# Fitting a minibinder to the copper chaperone PCu(A)C

This site on PCu(A)C, a copper chaperone from Halieaceae, poses a problem of mixed chemistry. Histidines sit among methionines, arginines adjoin hydrophobic patches, and a strand edge exposes its backbone, so a binder must cover greasy surface without stranding polar groups. All structures and outcomes here are computed, not measured.

Target sequence: MFRRFLSALAAALVSVAVPAADEPDISGESGIAIESAWVRALPPTVKNTAAYLAVTNNSESAQAVVAARSDVAAKVEIHTTVHQDGMVRMQQLPGVALAQGETVAFAPGGTHLMLLGLAYPLVPGDEVELCLVFATGSEACTTAQVRRDEGGGHQHH

Starting minibinder, 79 residues: GREISDEDFEELKELLKRLLPELKDMIDEIEDSLLFSIFAGGRYIDDDEVFREAFGFDLTDEQIRELREFLKEKVRPVQ

The binder's first strand pairs with the target's edge from G86 to M90, while its third helix lies across target H79, H112 and M114. Each trial changes the baseline, the best design so far.

## The third helix and the paired strand

Trial 1 is L23Y/L34E. Loop residue L23 touches target P43 and V46; L34, on the third helix, nestles among target R40, T49, A50 and M114. In a word, the prediction is worse. Y23 keeps only P43, while E34 takes over binder E31's bonds to target R40 and Y52, apparently sacrificing packing for interactions the binder already had.

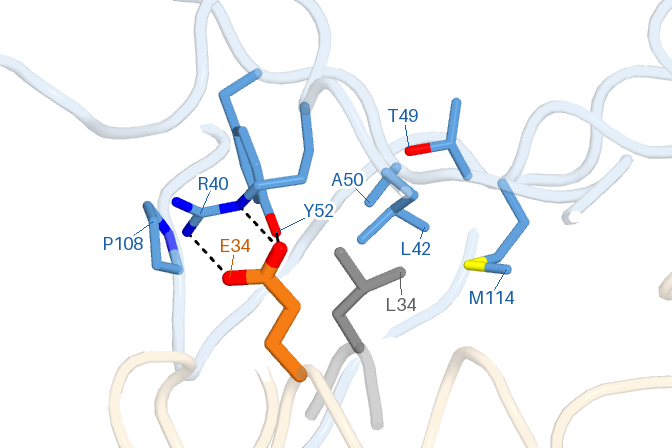
L34E near target R40, Y52 and M114, with the old side chain gray, the new one orange and target residues blue. In every panel, a dashed line is a polar contact in that particular model; the description keeps to bonds found in a majority of the models.

Trial 2 is I4F/E31F. Strand residue I4 pairs with and rests on target V88; loop residue E31 salt-bridges target R40, hydrogen-bonds to Y52 and touches P108. The changes sharply decrease predicted affinity. No reliable pose emerges, so contacts cannot tell us why.

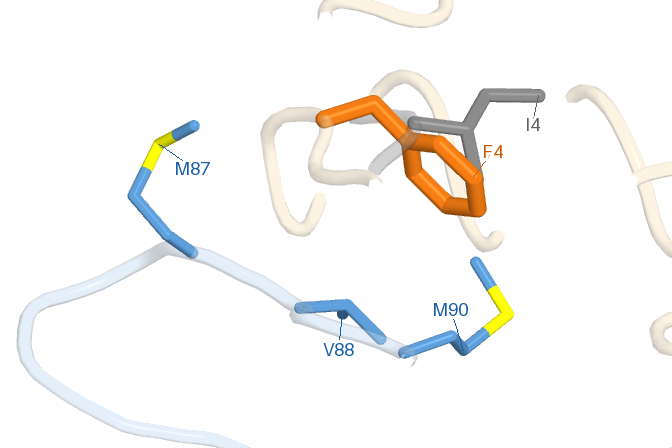
I4F beside target M87, V88 and M90.

Trial 3, S33G/L34H, replaces the same leucine and its neighbour, which touches target T81 and bonds to the G109 backbone. Computed affinity comes out behind the baseline. G33 makes little contact, and H34 bonds to target Y52, H112, G109 and G110, which seems not to repay the lost packing.

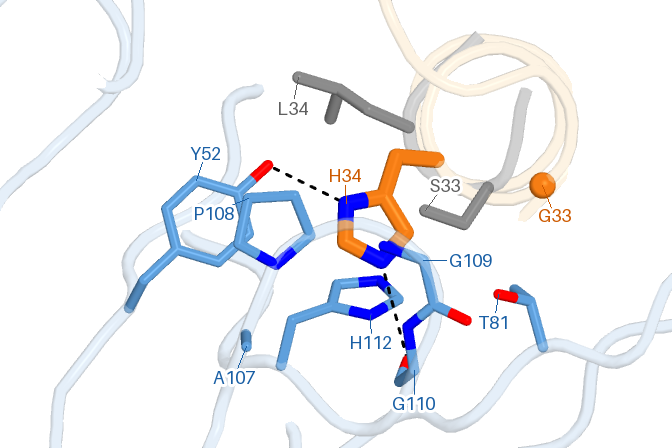
L34H and S33G among target Y52, T81, G109 and H112.

Trial 4 is R2W/F57N. R2 pairs with the backbone of target M90, and loop residue F57 leans on target T45. The modelled binder holds about as firmly, and the baseline stays. W2 keeps the pairing, which needs no particular side chain. N57 loses contact, perhaps offset by binder E22 reaching target P43 and T45.

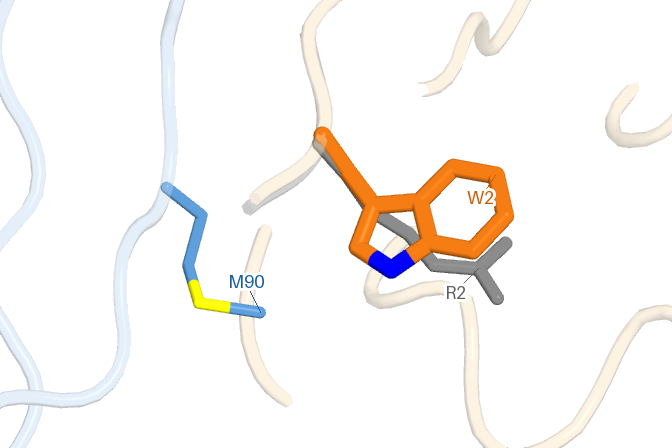
R2W beside target M90.

Trial 5, E3V/L34V, alters the leucine along with E3, which lies against target M87 and salt-bridges R89. Predicted binding worsens. V3 keeps the packing without the bridge, and V34 reaches only target A50, suggesting that hydrophobicity without length is insufficient, though either loss could be responsible.

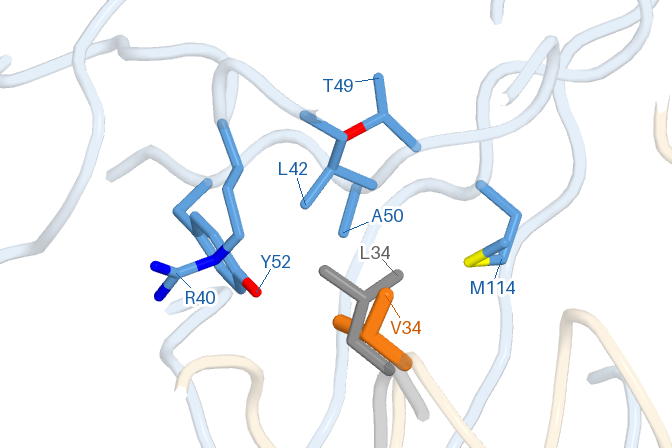
L34V near target T49, A50 and M114.

## The flanking helices

Trial 6 is F9R/V78L. F9, on the first helix, touches target V88; V78, on the second strand, grazes target R89. The pair is predicted to be strongly detrimental. R9 still meets V88 and L78 settles against R89, but the pose moves and binder E31 loses its polar bonds. I suspect the charge placed against a valine.

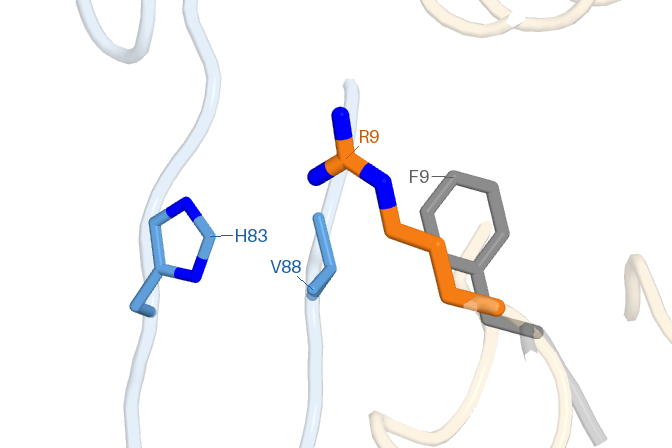
F9R near target H83 and V88.

Trial 7 is G41Q/F55V. G41, on the third helix, has no stable partner, and F55, on the fourth, skims target T45. The computed verdict is better, and this becomes the baseline. Q41 only brushes target E77 and H79, but the backbones of binder A54 and V55 now bond to target N48, and binder G56 pairs with target K47. The smaller valine may let the main chain approach, though neither change is tested alone.

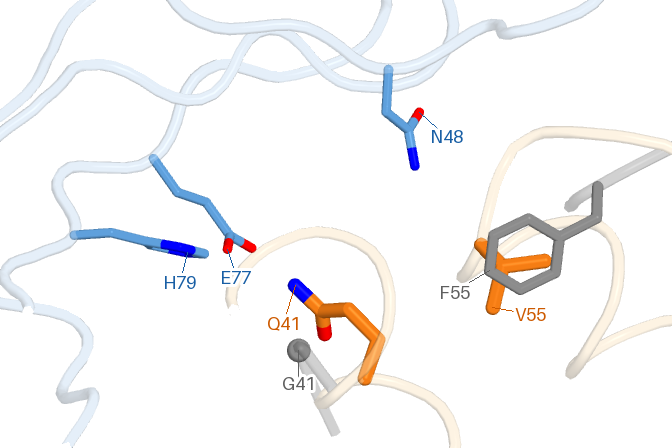
F55V and G41Q near target N48, E77 and H79, with the old binder laid onto the new pose.

## Around the target's histidines and methionines

Trial 8 is F36L/V78L. F36, on the third helix, covers target V88, R89 and M90; V78 now has no lasting contact. Predicted affinity is essentially unaltered, and neither change is kept. L36 retains V88 and M90, so leucine seems adequate, and L78 again meets R89. Its tolerance here points toward F9R as the trouble in trial 6.

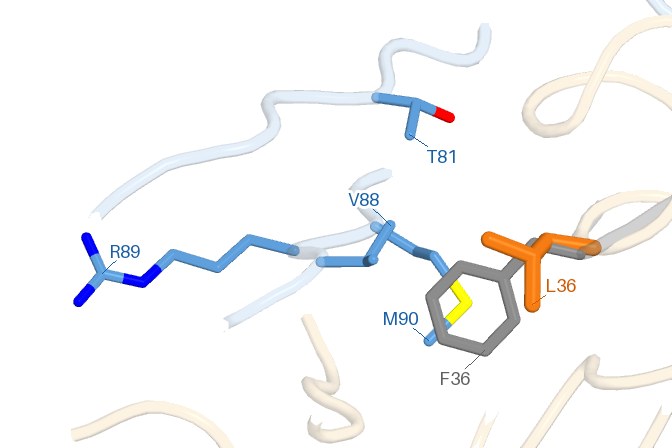
F36L against target V88, R89 and M90.

Trial 9 is S33T/S37D. S33 bonds to target G109, while S37, a helical turn away, bonds to target H79 and H112 and touches M114. Modelled affinity comes out even, leaving the baseline in place. T33 keeps its packing without the bond. D37 still engages both histidines, probably the essential job here.

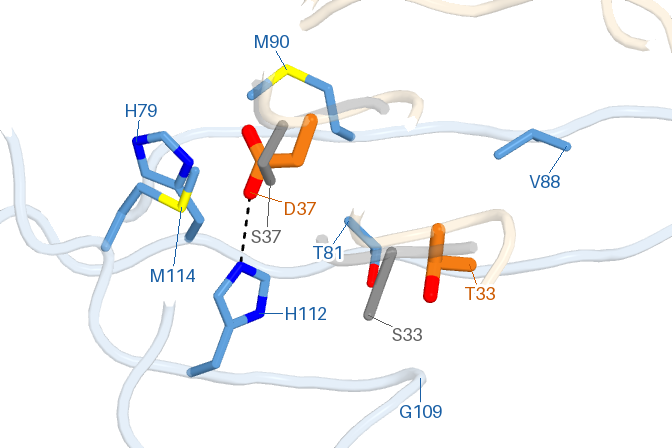
S37D and S33T near target H79, T81, G109 and H112.

Trial 10, E31Q/S33N, changes the glutamate that holds target R40 and Y52 and the serine on target T81 and G109. The binder is expected to hold less firmly. Q31 disengages, N33 moves to target L42 and T49, and the shifted binder loses its pairing with target M90. Removing the charge may release an anchor.

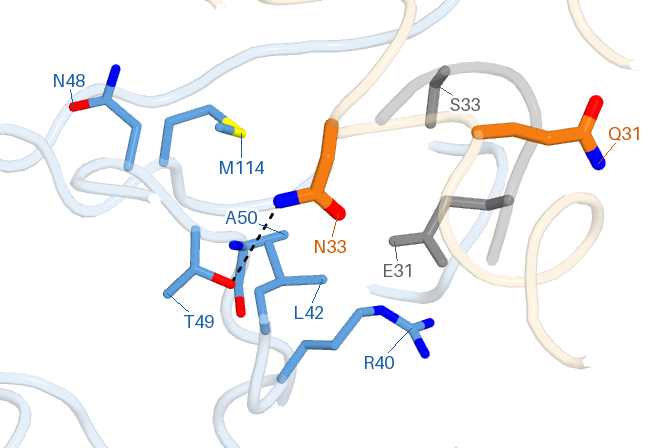
S33N and E31Q near target R40, L42 and T49, with the old binder superposed on the new pose.

Trial 11, R2E/S33N, repeats that serine change and replaces R2, which now both pairs with and rests on target M90. Computed binding worsens. E2 keeps only the pairing, while N33 adds bonds to target G110 and H112. Lost packing on target M90, R40 and V46 may outweigh them.

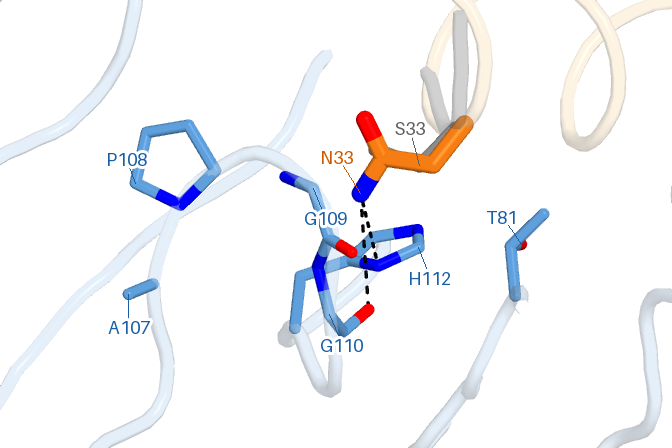
S33N among target T81, G109, G110 and H112.

Trial 12 is S5M/F36Y. Strand residue S5 grazes target G86 and M87, and F36 covers target V88 through M90. The prediction is that this harms binding. M5 meets M87, but Y36 moves toward target N48, H79, M114 and L116 as the pose shifts and the M90 pairing breaks. The added hydroxyl plausibly suits the original greasy patch poorly.

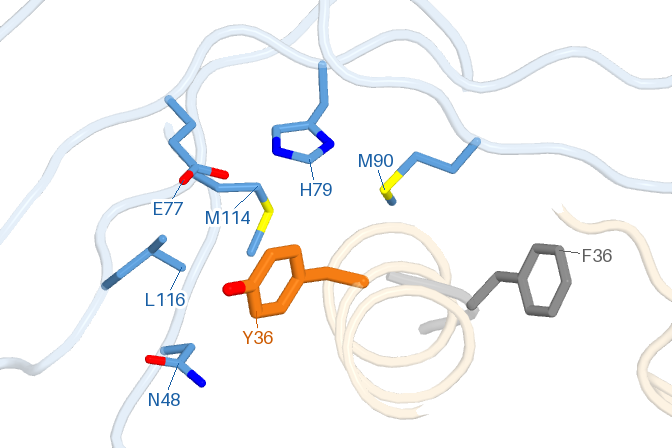
F36Y near target N48, H79, M90 and M114, with the old binder overlaid on the new pose.

Trial 13 is S37A/E53M. S37 links target H79 and H112; E53, on the fourth helix, lightly touches target N48. In short, the prediction is far worse. A37 keeps only target M114, and M53 has no steady partner. Since aspartate preserves the histidine bonds and is tolerated, their loss is the likelier cause.

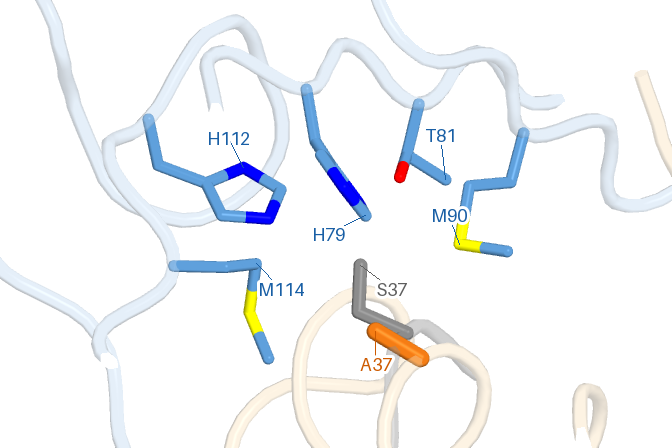
S37A beside target H79, H112 and M114.

## The strand edge and the loops

Trial 14 is D6H/I30W. D6, on the first helix, pairs with and touches target G86, and loop residue I30 lies on target R40. These changes greatly decrease modelled affinity. H6 keeps just the backbone bond, while W30 takes binder M26's place on target L42. Its bulk may unsettle its neighbours, as binder E31 and L34 also lose some packing.

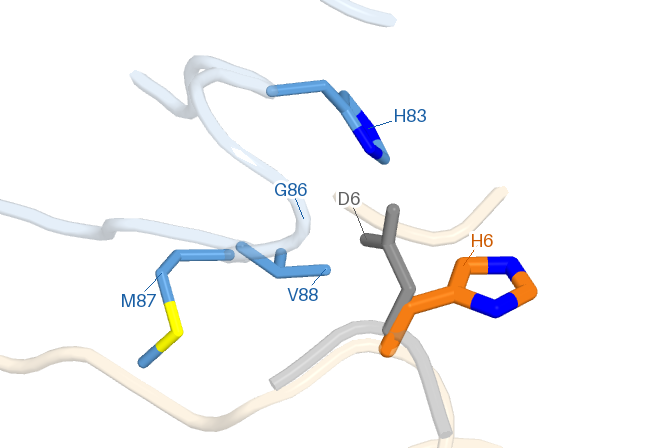
D6H near target H83, G86 and M87.

Trial 15 is R2Y/F57I. R2 sits along target M90, and F57 now rests on target V46. Predicted affinity comes out far ahead, and both changes join the baseline. Y2 and I57 keep the same partners, so the contacts neither explain the gain nor say which change supplies it.

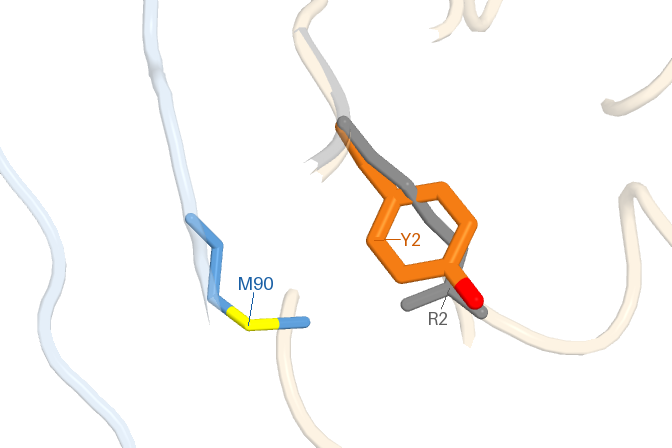
R2Y beside target M90.

Trial 16, E3R/F36Q, replaces the salt-bridge partner of target R89 and the ring over target V88 and M90. In the model, the binder holds less firmly. Both new side chains keep their packing, but the bridge is gone and binder I4 stops packing against V88. Like charges and an amide on a greasy patch could each contribute.

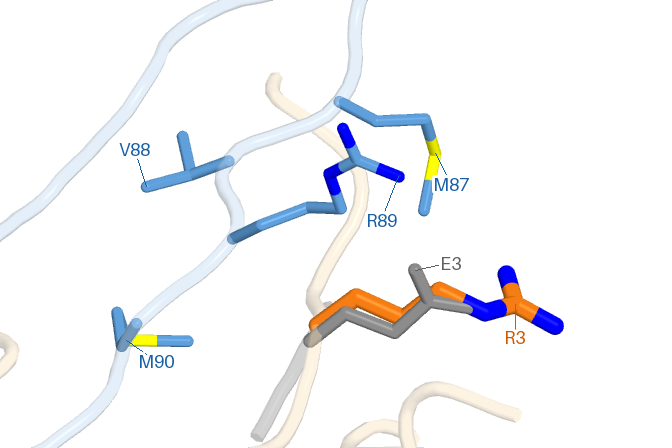
E3R near target M87 and R89.

Trial 17 is I4G/D32A. I4 lies on target V88, while D32, on the third helix, just reaches target H83. Expected binding worsens greatly. G4 keeps only its backbone bond, A32 has no stable contact, and the pose moves. Glycine probably both uncovers V88 and loosens the strand.

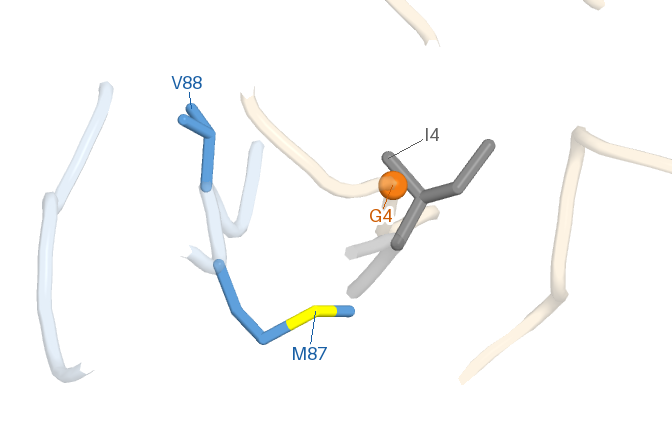
I4G beside target M87 and V88.

Trial 18, E3K/L34Q, changes the glutamate facing target R89 and the leucine on target A50 and M114. This is predicted to be very detrimental. K3 puts a positive charge near R89, and Q34 trades the leucine's contacts for bonds to target Y52 and H112. Repulsion and lost packing likely compound each other.

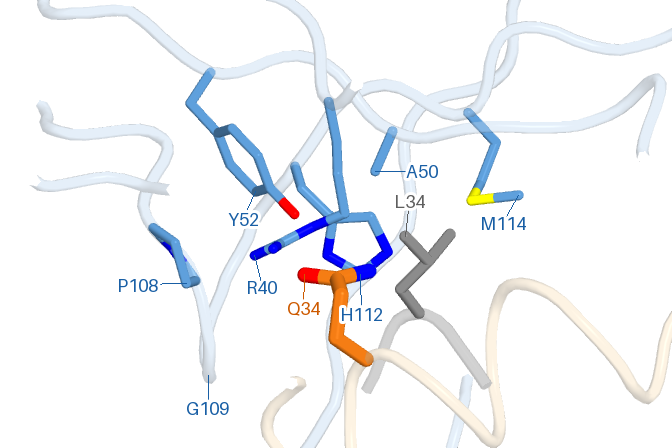
L34Q among target A50, Y52, H112 and M114.

## The interface as a whole

The best design comes from trial 15 and carries R2Y/G41Q/F55V/F57I. It is predicted to bind far better than the start, with a confidently modelled interface.

Final sequence: GYEISDEDFEELKELLKRLLPELKDMIDEIEDSLLFSIFAQGRYIDDDEVFREAVGIDLTDEQIRELREFLKEKVRPVQ

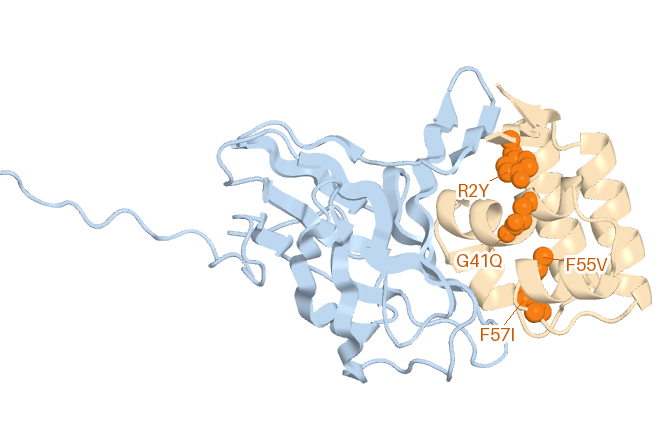
The final complex, with the target pale blue, the binder pale orange and side chains that differ from the start as orange spheres.

Because the changes come in pairs, preferences at single positions are inferences. Along the target's strand edge, the predictions favor intact backbone pairing, an acid at binder position 3 facing target R89, and binder I4 and F9 covering target V88. Around the third helix, they favor glutamate at 31 for target R40 and Y52, a small hydroxyl side chain at 33, leucine at 34, phenylalanine or leucine at 36, and serine or aspartate at 37 for the target's histidines. At the margins, they favor binder Y2 together with I57, and Q41 together with V55, where the binder's backbone meets target K47 and N48.

They disfavor positive charge at binder positions 3 and 9, glycine or phenylalanine at 4, great bulk at 30, polar groups at 34 and 36, and a side chain at 37 that cannot hydrogen-bond. Above all, they favor keeping the central hydrophobic packing over trading it for new hydrogen bonds.